Designing a nanobody against a YhcH/YjgK/YiaL family protein

The target is a YhcH/YjgK/YiaL family protein from the Bacteroidota/Chlorobiota group.

Target sequence: MTFLGGHDLTTLEAGRHDIDGDRLYAIVADDSARDDVNPLEAHRAYIDVQLAVTGSFPVLWRPLETCTMLRADYAADSDIILYDDMPSSLILLEPGTALVLHPNDAHAPQPPDVAVRKIVFKVSVKL

Starting nanobody, numbered sequentially along the chain: EVQLVESGGGLVQAGGSLRLSCVASGIDVRYSILAWYRQPPGNERDWVATIVAKYTRYADSVKGRFTVSRDNAKNTLYLQMNSLEPEDTATYYCWDEQNKIWGQGTLVTVSS

All structures and binding changes here are computed predictions, not laboratory measurements.

Binder K54, in CDR2, hydrogen bonds to the backbone of target R34 and rests against D35. Is K54L enhancing, neutral or detrimental for affinity?

Result: Detrimental, in the prediction. Leucine keeps the D35 contact, but the bond to R34 disappears, which probably explains the loss.

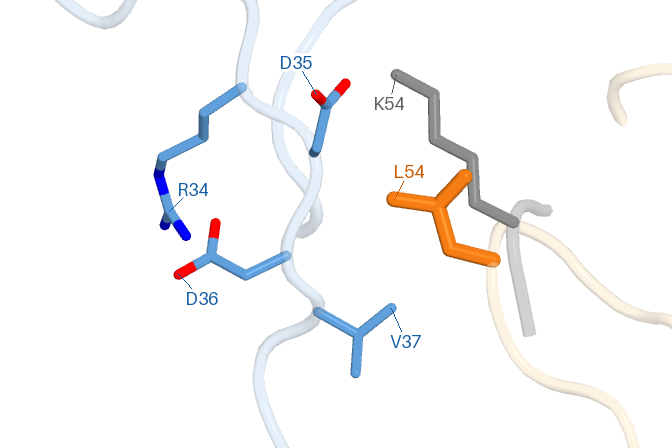
K54L beside target R34 and D35, with the old side chain gray, the new one orange and target residues blue. Dashes in these pictures mark polar contacts in a single prediction; the text counts only contacts that most of the models share.

Binder R30 grazes target D113, while binder R57 lies against target M86. Would you expect R30I with R57K to help engagement?

Result: No, predicted engagement seems unaffected, so the starting design stays. I30 remains peripheral, and K57 trades M86 for a bond to the target's D84 backbone, perhaps an even exchange.

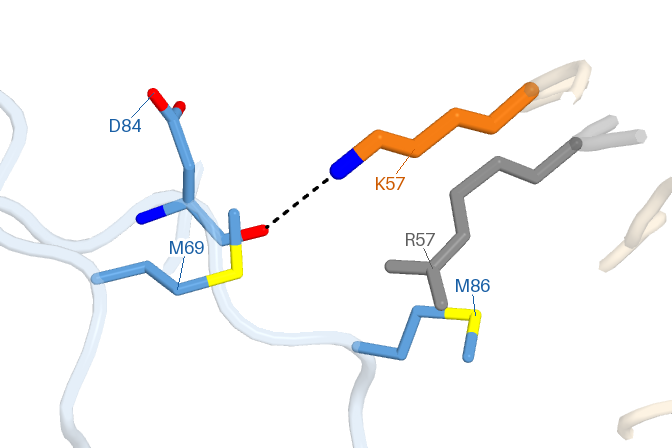
R57K near target M69, D84 and M86.

Binder A53, in CDR2, only brushes target L90. Is the A53Y variant a stronger or weaker binder?

Result: Stronger, as modelled, and it becomes the current lead. Tyrosine meets target P58, Q110 and D113, hydrogen bonding to the P111 and D113 backbones and the D113 side chain. Its ring and hydroxyl likely exploit a surface beyond alanine's reach.

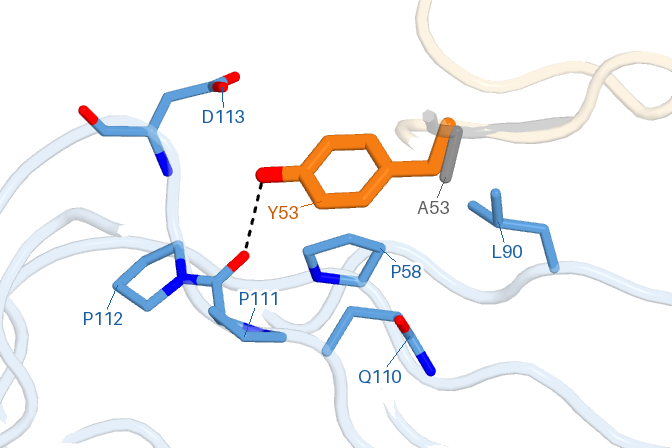
A53Y near target P58, Q110, P111 and D113.

Binder K54 now bonds to the backbones of target R34 and P112, touches D35 and forms a salt bridge with D113. If we swap in K54P, does the binder hold on differently?

Result: Yes, it is predicted to lose much of its hold. Proline contacts only target Q110. It lacks lysine's charged tip, and its rigid backbone may disturb neighboring Y53, which also loses contacts.

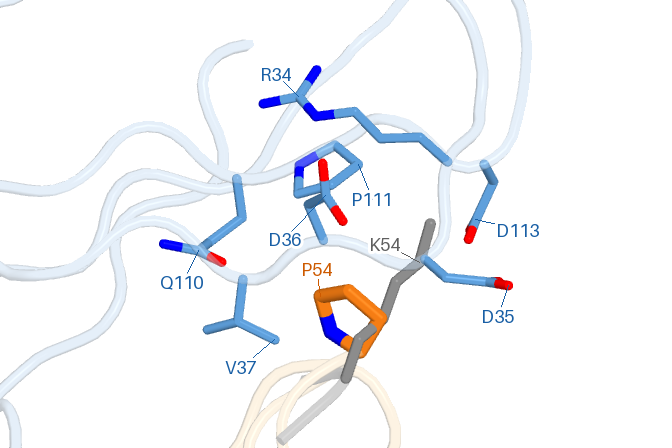
K54P near target R34, D35, Q110 and D113.

In CDR1, Y31 covers target L90 and L92 and bonds to D113, while I33 lies along target P87 to L90. After Y31N and I33A, does the binder attach better?

Result: No, it is expected to attach less well. N31 keeps only L90, and A33 scarcely reaches S88 and S89. Reduced hydrophobic packing is plausible, though neither mutation can be blamed alone.

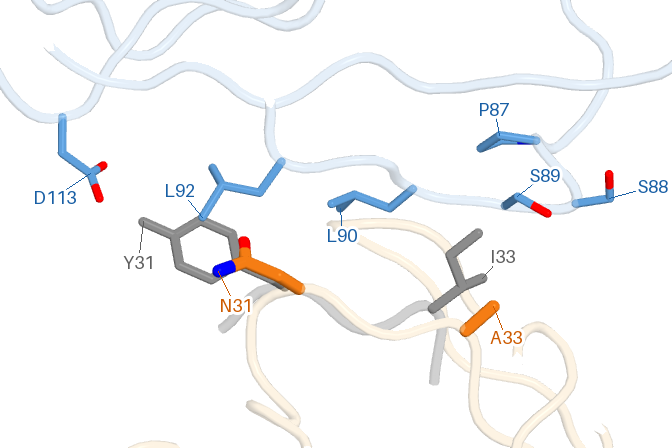
Y31N and I33A near target P87 to L90, L92 and D113.

In the current lead, R57 bonds to the target's D84 backbone and leans on M86. Does the R57K variant bind more tightly?

Result: No, computed binding is essentially unchanged, and arginine stays. Lysine keeps M86 without the hydrogen bond, suggesting that this bond adds little.

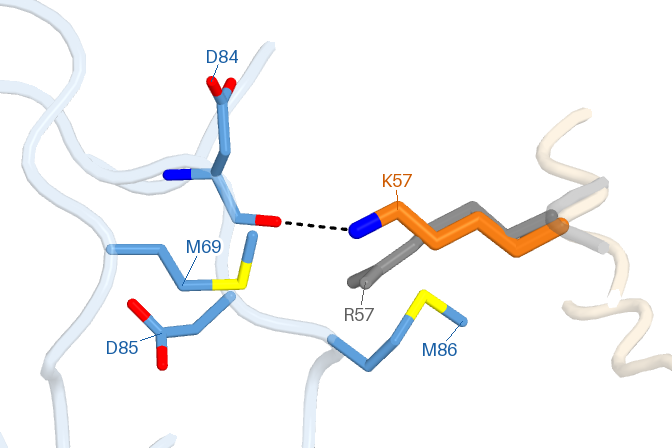
R57K beside target D84, D85 and M86.

Binder Y31 still spans target L90, L92 and D113. How would you classify Y31D: enhancing, neutral or detrimental?

Result: Strongly detrimental to predicted affinity. Aspartate hardly reaches the leucines, and binder Y53 loses its bonds to D113. A short acid probably suits neither the greasy patch nor the nearby negative charge.

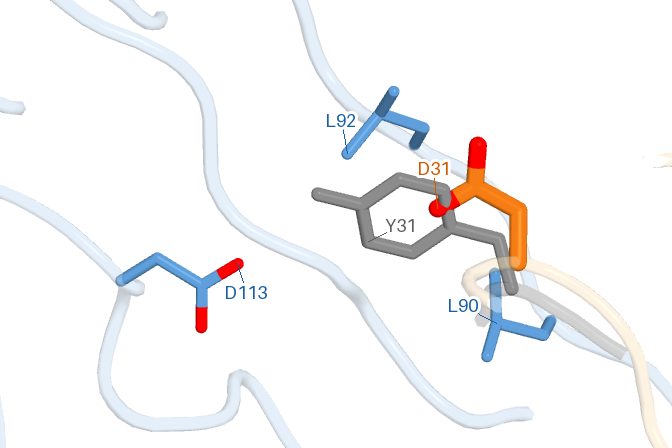
Y31D near target L90, L92 and D113.

Binder Q98, in CDR3, sits against target S89 and hydrogen bonds to the L90 backbone. Should Q98V help the binder engage?

Result: No, it is predicted to hinder engagement greatly. Valine merely skims target S88 and S89. Its short, nonpolar side chain cannot bond to the strand's backbone, a likely cause.

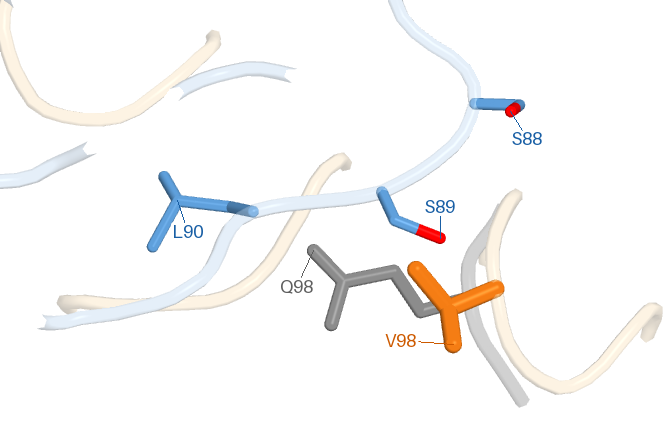
Q98V beside target S88, S89 and L90.

Binder V52, in CDR2, contacts target P87. Is the V52E variant stronger or weaker than the current lead?

Result: Far weaker in the prediction, with no reliable binding arrangement to inspect. One possibility is that a charge is costly to bury against this largely nonpolar surface.

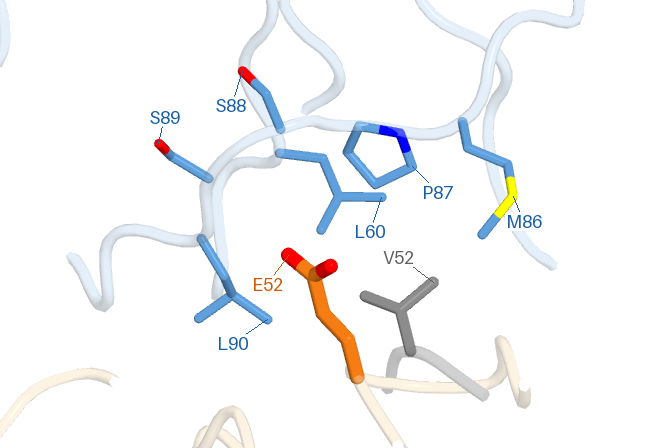
V52E with target L60 and M86 to L90.

Binder V52 therefore remains against target P87. If we swap in V52W, does the hold change?

Result: Yes, the modelled binder holds on better, and V52W joins A53Y in the current lead. Tryptophan keeps P87 and adds target L60 and M86, while binder framework residue W47 also reaches M86. The broad ring appears to cover this hydrophobic patch more fully.

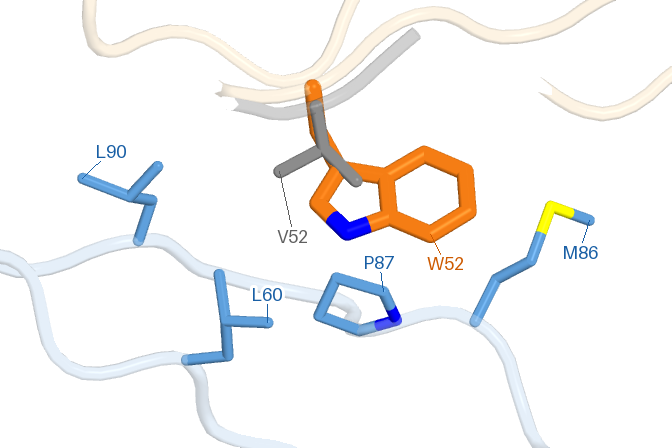
V52W near target L60, M86, P87 and L90.

Binder Y53 touches target P58 and Q110 and bonds to D113 and the P111 backbone. Can you say whether Y53N makes the binder attach better?

Result: No, predicted attachment is poorer. Asparagine offers only a hydrogen bond to Q110, apparently too little to replace tyrosine's packing and reach.

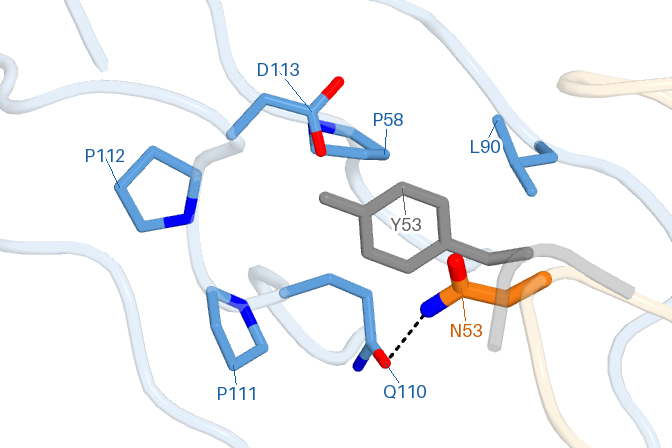
Y53N near target P58, Q110, P111 and D113.

Binder E97, in CDR3, rests on target S88. Does the E97L variant bind more tightly than the current lead?

Result: No, modelled binding is about the same, and glutamate stays. Leucine also rests on S88, so this contact seems not to need a charge.

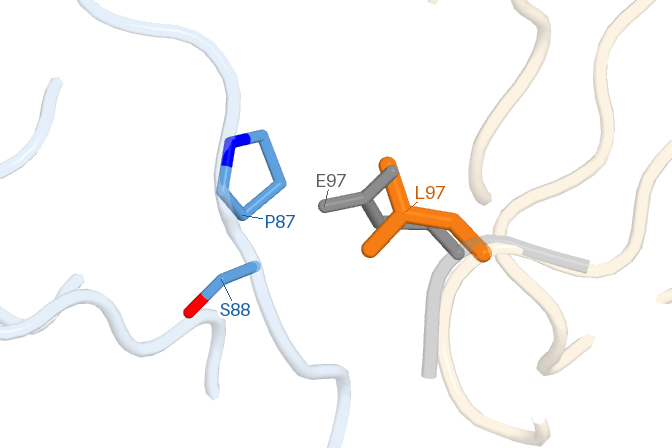
E97L beside target P87 and S88.

Binder Y31 contacts target L90, L92 and D113, and binder K54 forms a salt bridge with that same aspartate. Is Y31A with K54R enhancing, neutral or detrimental?

Result: Strongly detrimental, as computed. R54 keeps the bridge and bonds to the target's R34 backbone, but A31 only grazes L90. Lost packing on the leucines is a reasonable suspect, although the mutations are not tested separately.

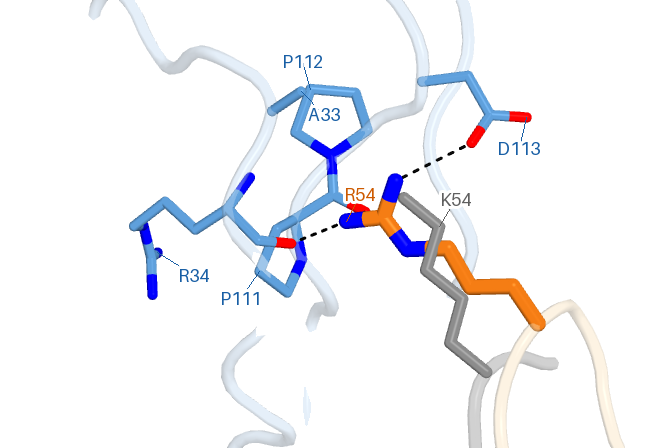
K54R near target R34, P112 and D113.

Binder W52 covers target L60, M86 and P87. Would you expect W52M to help engagement?

Result: No, predicted engagement suffers badly. The binder shifts, M52 lies along target P87 to L90, and binder Y31 and I33 lose contacts there. Hydrophobicity alone seems insufficient, as a flexible chain may not seat the binder like a flat ring.

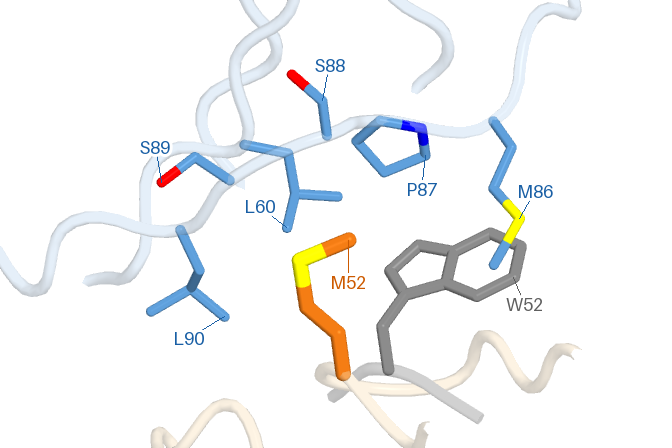
W52M near target L60 and M86 to L90.

Binder Q98 still touches target S89 and bonds to the L90 backbone. Is the Q98K variant a stronger or weaker binder?

Result: Much weaker, by prediction. Lysine finds no stable contact despite its length. Together with Q98V, this suggests that glutamine's amide is what suits the strand.

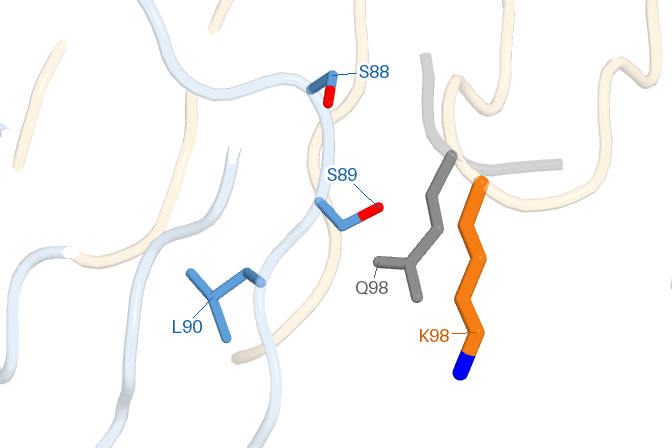
Q98K beside target S88, S89 and L90.

Binder R30 brushes target D113, while binder Y53 engages target P58, Q110, P111 and D113. If we swap in R30K and Y53K, does the binder hold on differently?

Result: Yes, its computed hold falls sharply, and its placement becomes uncertain. Losing the tyrosine would fit the Y53N result, but no dependable contacts explain the drop, and R30K may contribute.

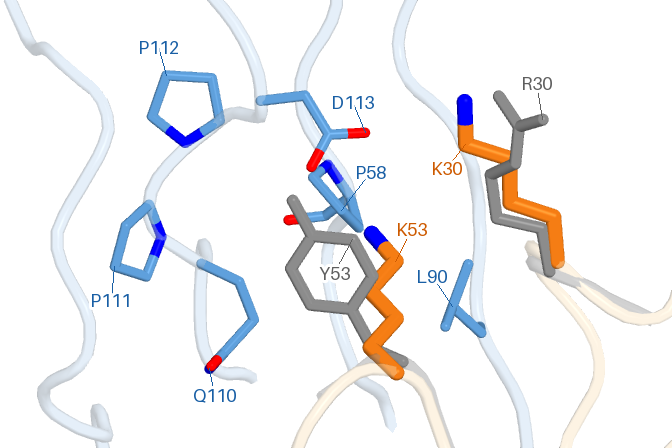
Y53K and R30K, laid onto the earlier design's pose, near target P58, Q110 and D113.

Binder I33 lies along target P87, S88, S89 and L90. After I33F, does the binder attach better?

Result: No, it is predicted to attach far less well. Phenylalanine makes no lasting contact and the binder moves, pulling its W47 and T50 off target M86 and its W52 off target L60. The ring is probably too bulky here.

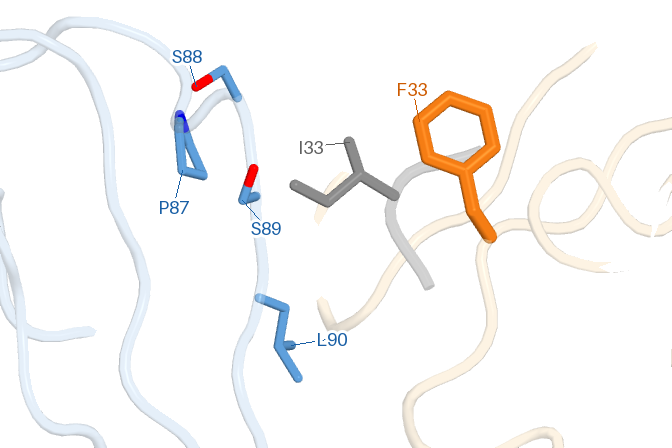
I33F beside target P87 to L90.

Binder Y31 touches target L90 and L92 and bonds to D113. In CDR2, Y55 touches target V37 and Q110, bonding to Q110 and the D36 backbone. Does the variant with Y31L and Y55A bind more tightly?

Result: Yes, predicted binding is tighter, and both mutations enter the current lead. L31 keeps L90, A55 keeps V37, and binder K54 gains packing and a salt bridge with target D35. Smaller side chains may let the loops settle, but the contacts, several of them lost, do not fully explain the gain, and neither mutation can be credited alone.

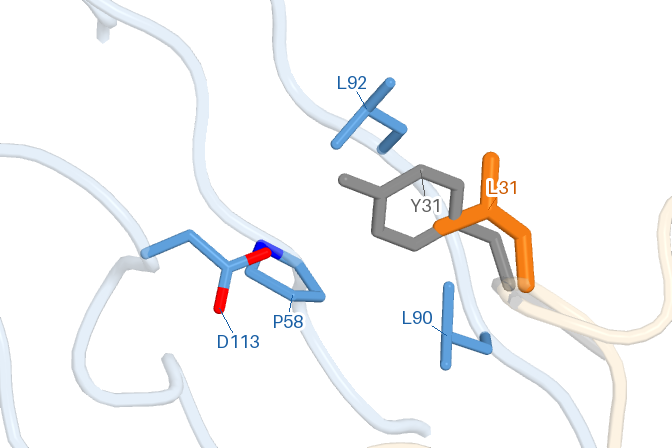
Y31L near target P58, L90, L92 and D113.

Binder Y53 meets target P58, Q110 and the P111 backbone, while binder R57 meets target M86 and the D84 backbone. Is Y53R with R57K enhancing, neutral or detrimental?

Result: Strongly detrimental in the prediction, leaving no trustworthy placement. R57K alone is neutral in an earlier lead, so replacing the aromatic ring with a flexible, charged chain is the likelier cause.

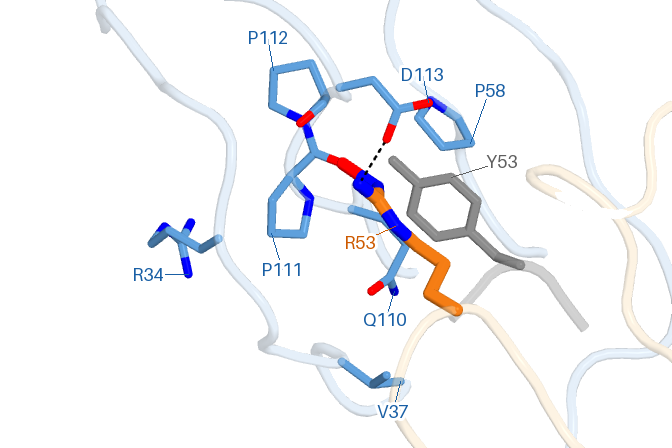
Y53R with target P58, Q110, P111 and D113.

The best design carries Y31L, V52W, A53Y and Y55A, and is predicted to bind far better than the starting nanobody, with a confidently modelled interface.

Final sequence: EVQLVESGGGLVQAGGSLRLSCVASGIDVRLSILAWYRQPPGNERDWVATIWYKATRYADSVKGRFTVSRDNAKNTLYLQMNSLEPEDTATYYCWDEQNKIWGQGTLVTVSS

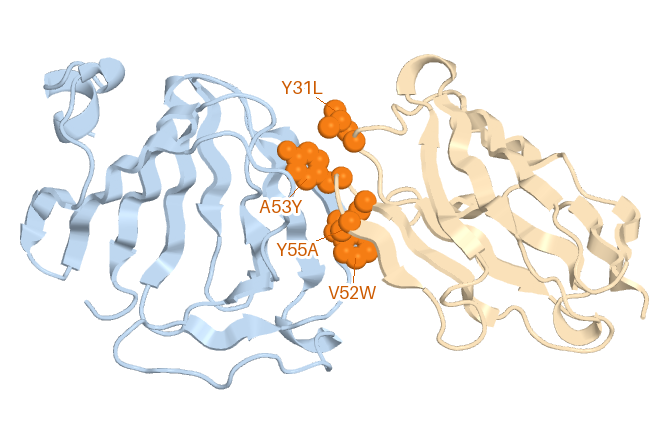
The whole final complex, with the target pale blue, the binder pale orange and side chains that differ from the start as orange spheres.

Against this target, the predictions favor adjacent aromatics in the binder's CDR2: tryptophan at 52 over target L60, M86 and P87, and tyrosine at 53 against target P58, Q110 and the P111 backbone. They also favor lysine at 54, within reach of the target's acidic D35 and D113. Along the target strand around L90, they favor a sizeable hydrophobic residue at binder position 31, isoleucine at 33 and a backbone-bonding glutamine at 98. Leucine at 31 does well when paired with alanine at 55, and the binder tolerates lysine at 57 and leucine at 97.

The predictions argue against charged residues at binder positions 52 and 53, methionine at 52, asparagine at 53, leucine or proline at 54, an acid at 31, a bulky ring at 33, and valine or lysine at 98.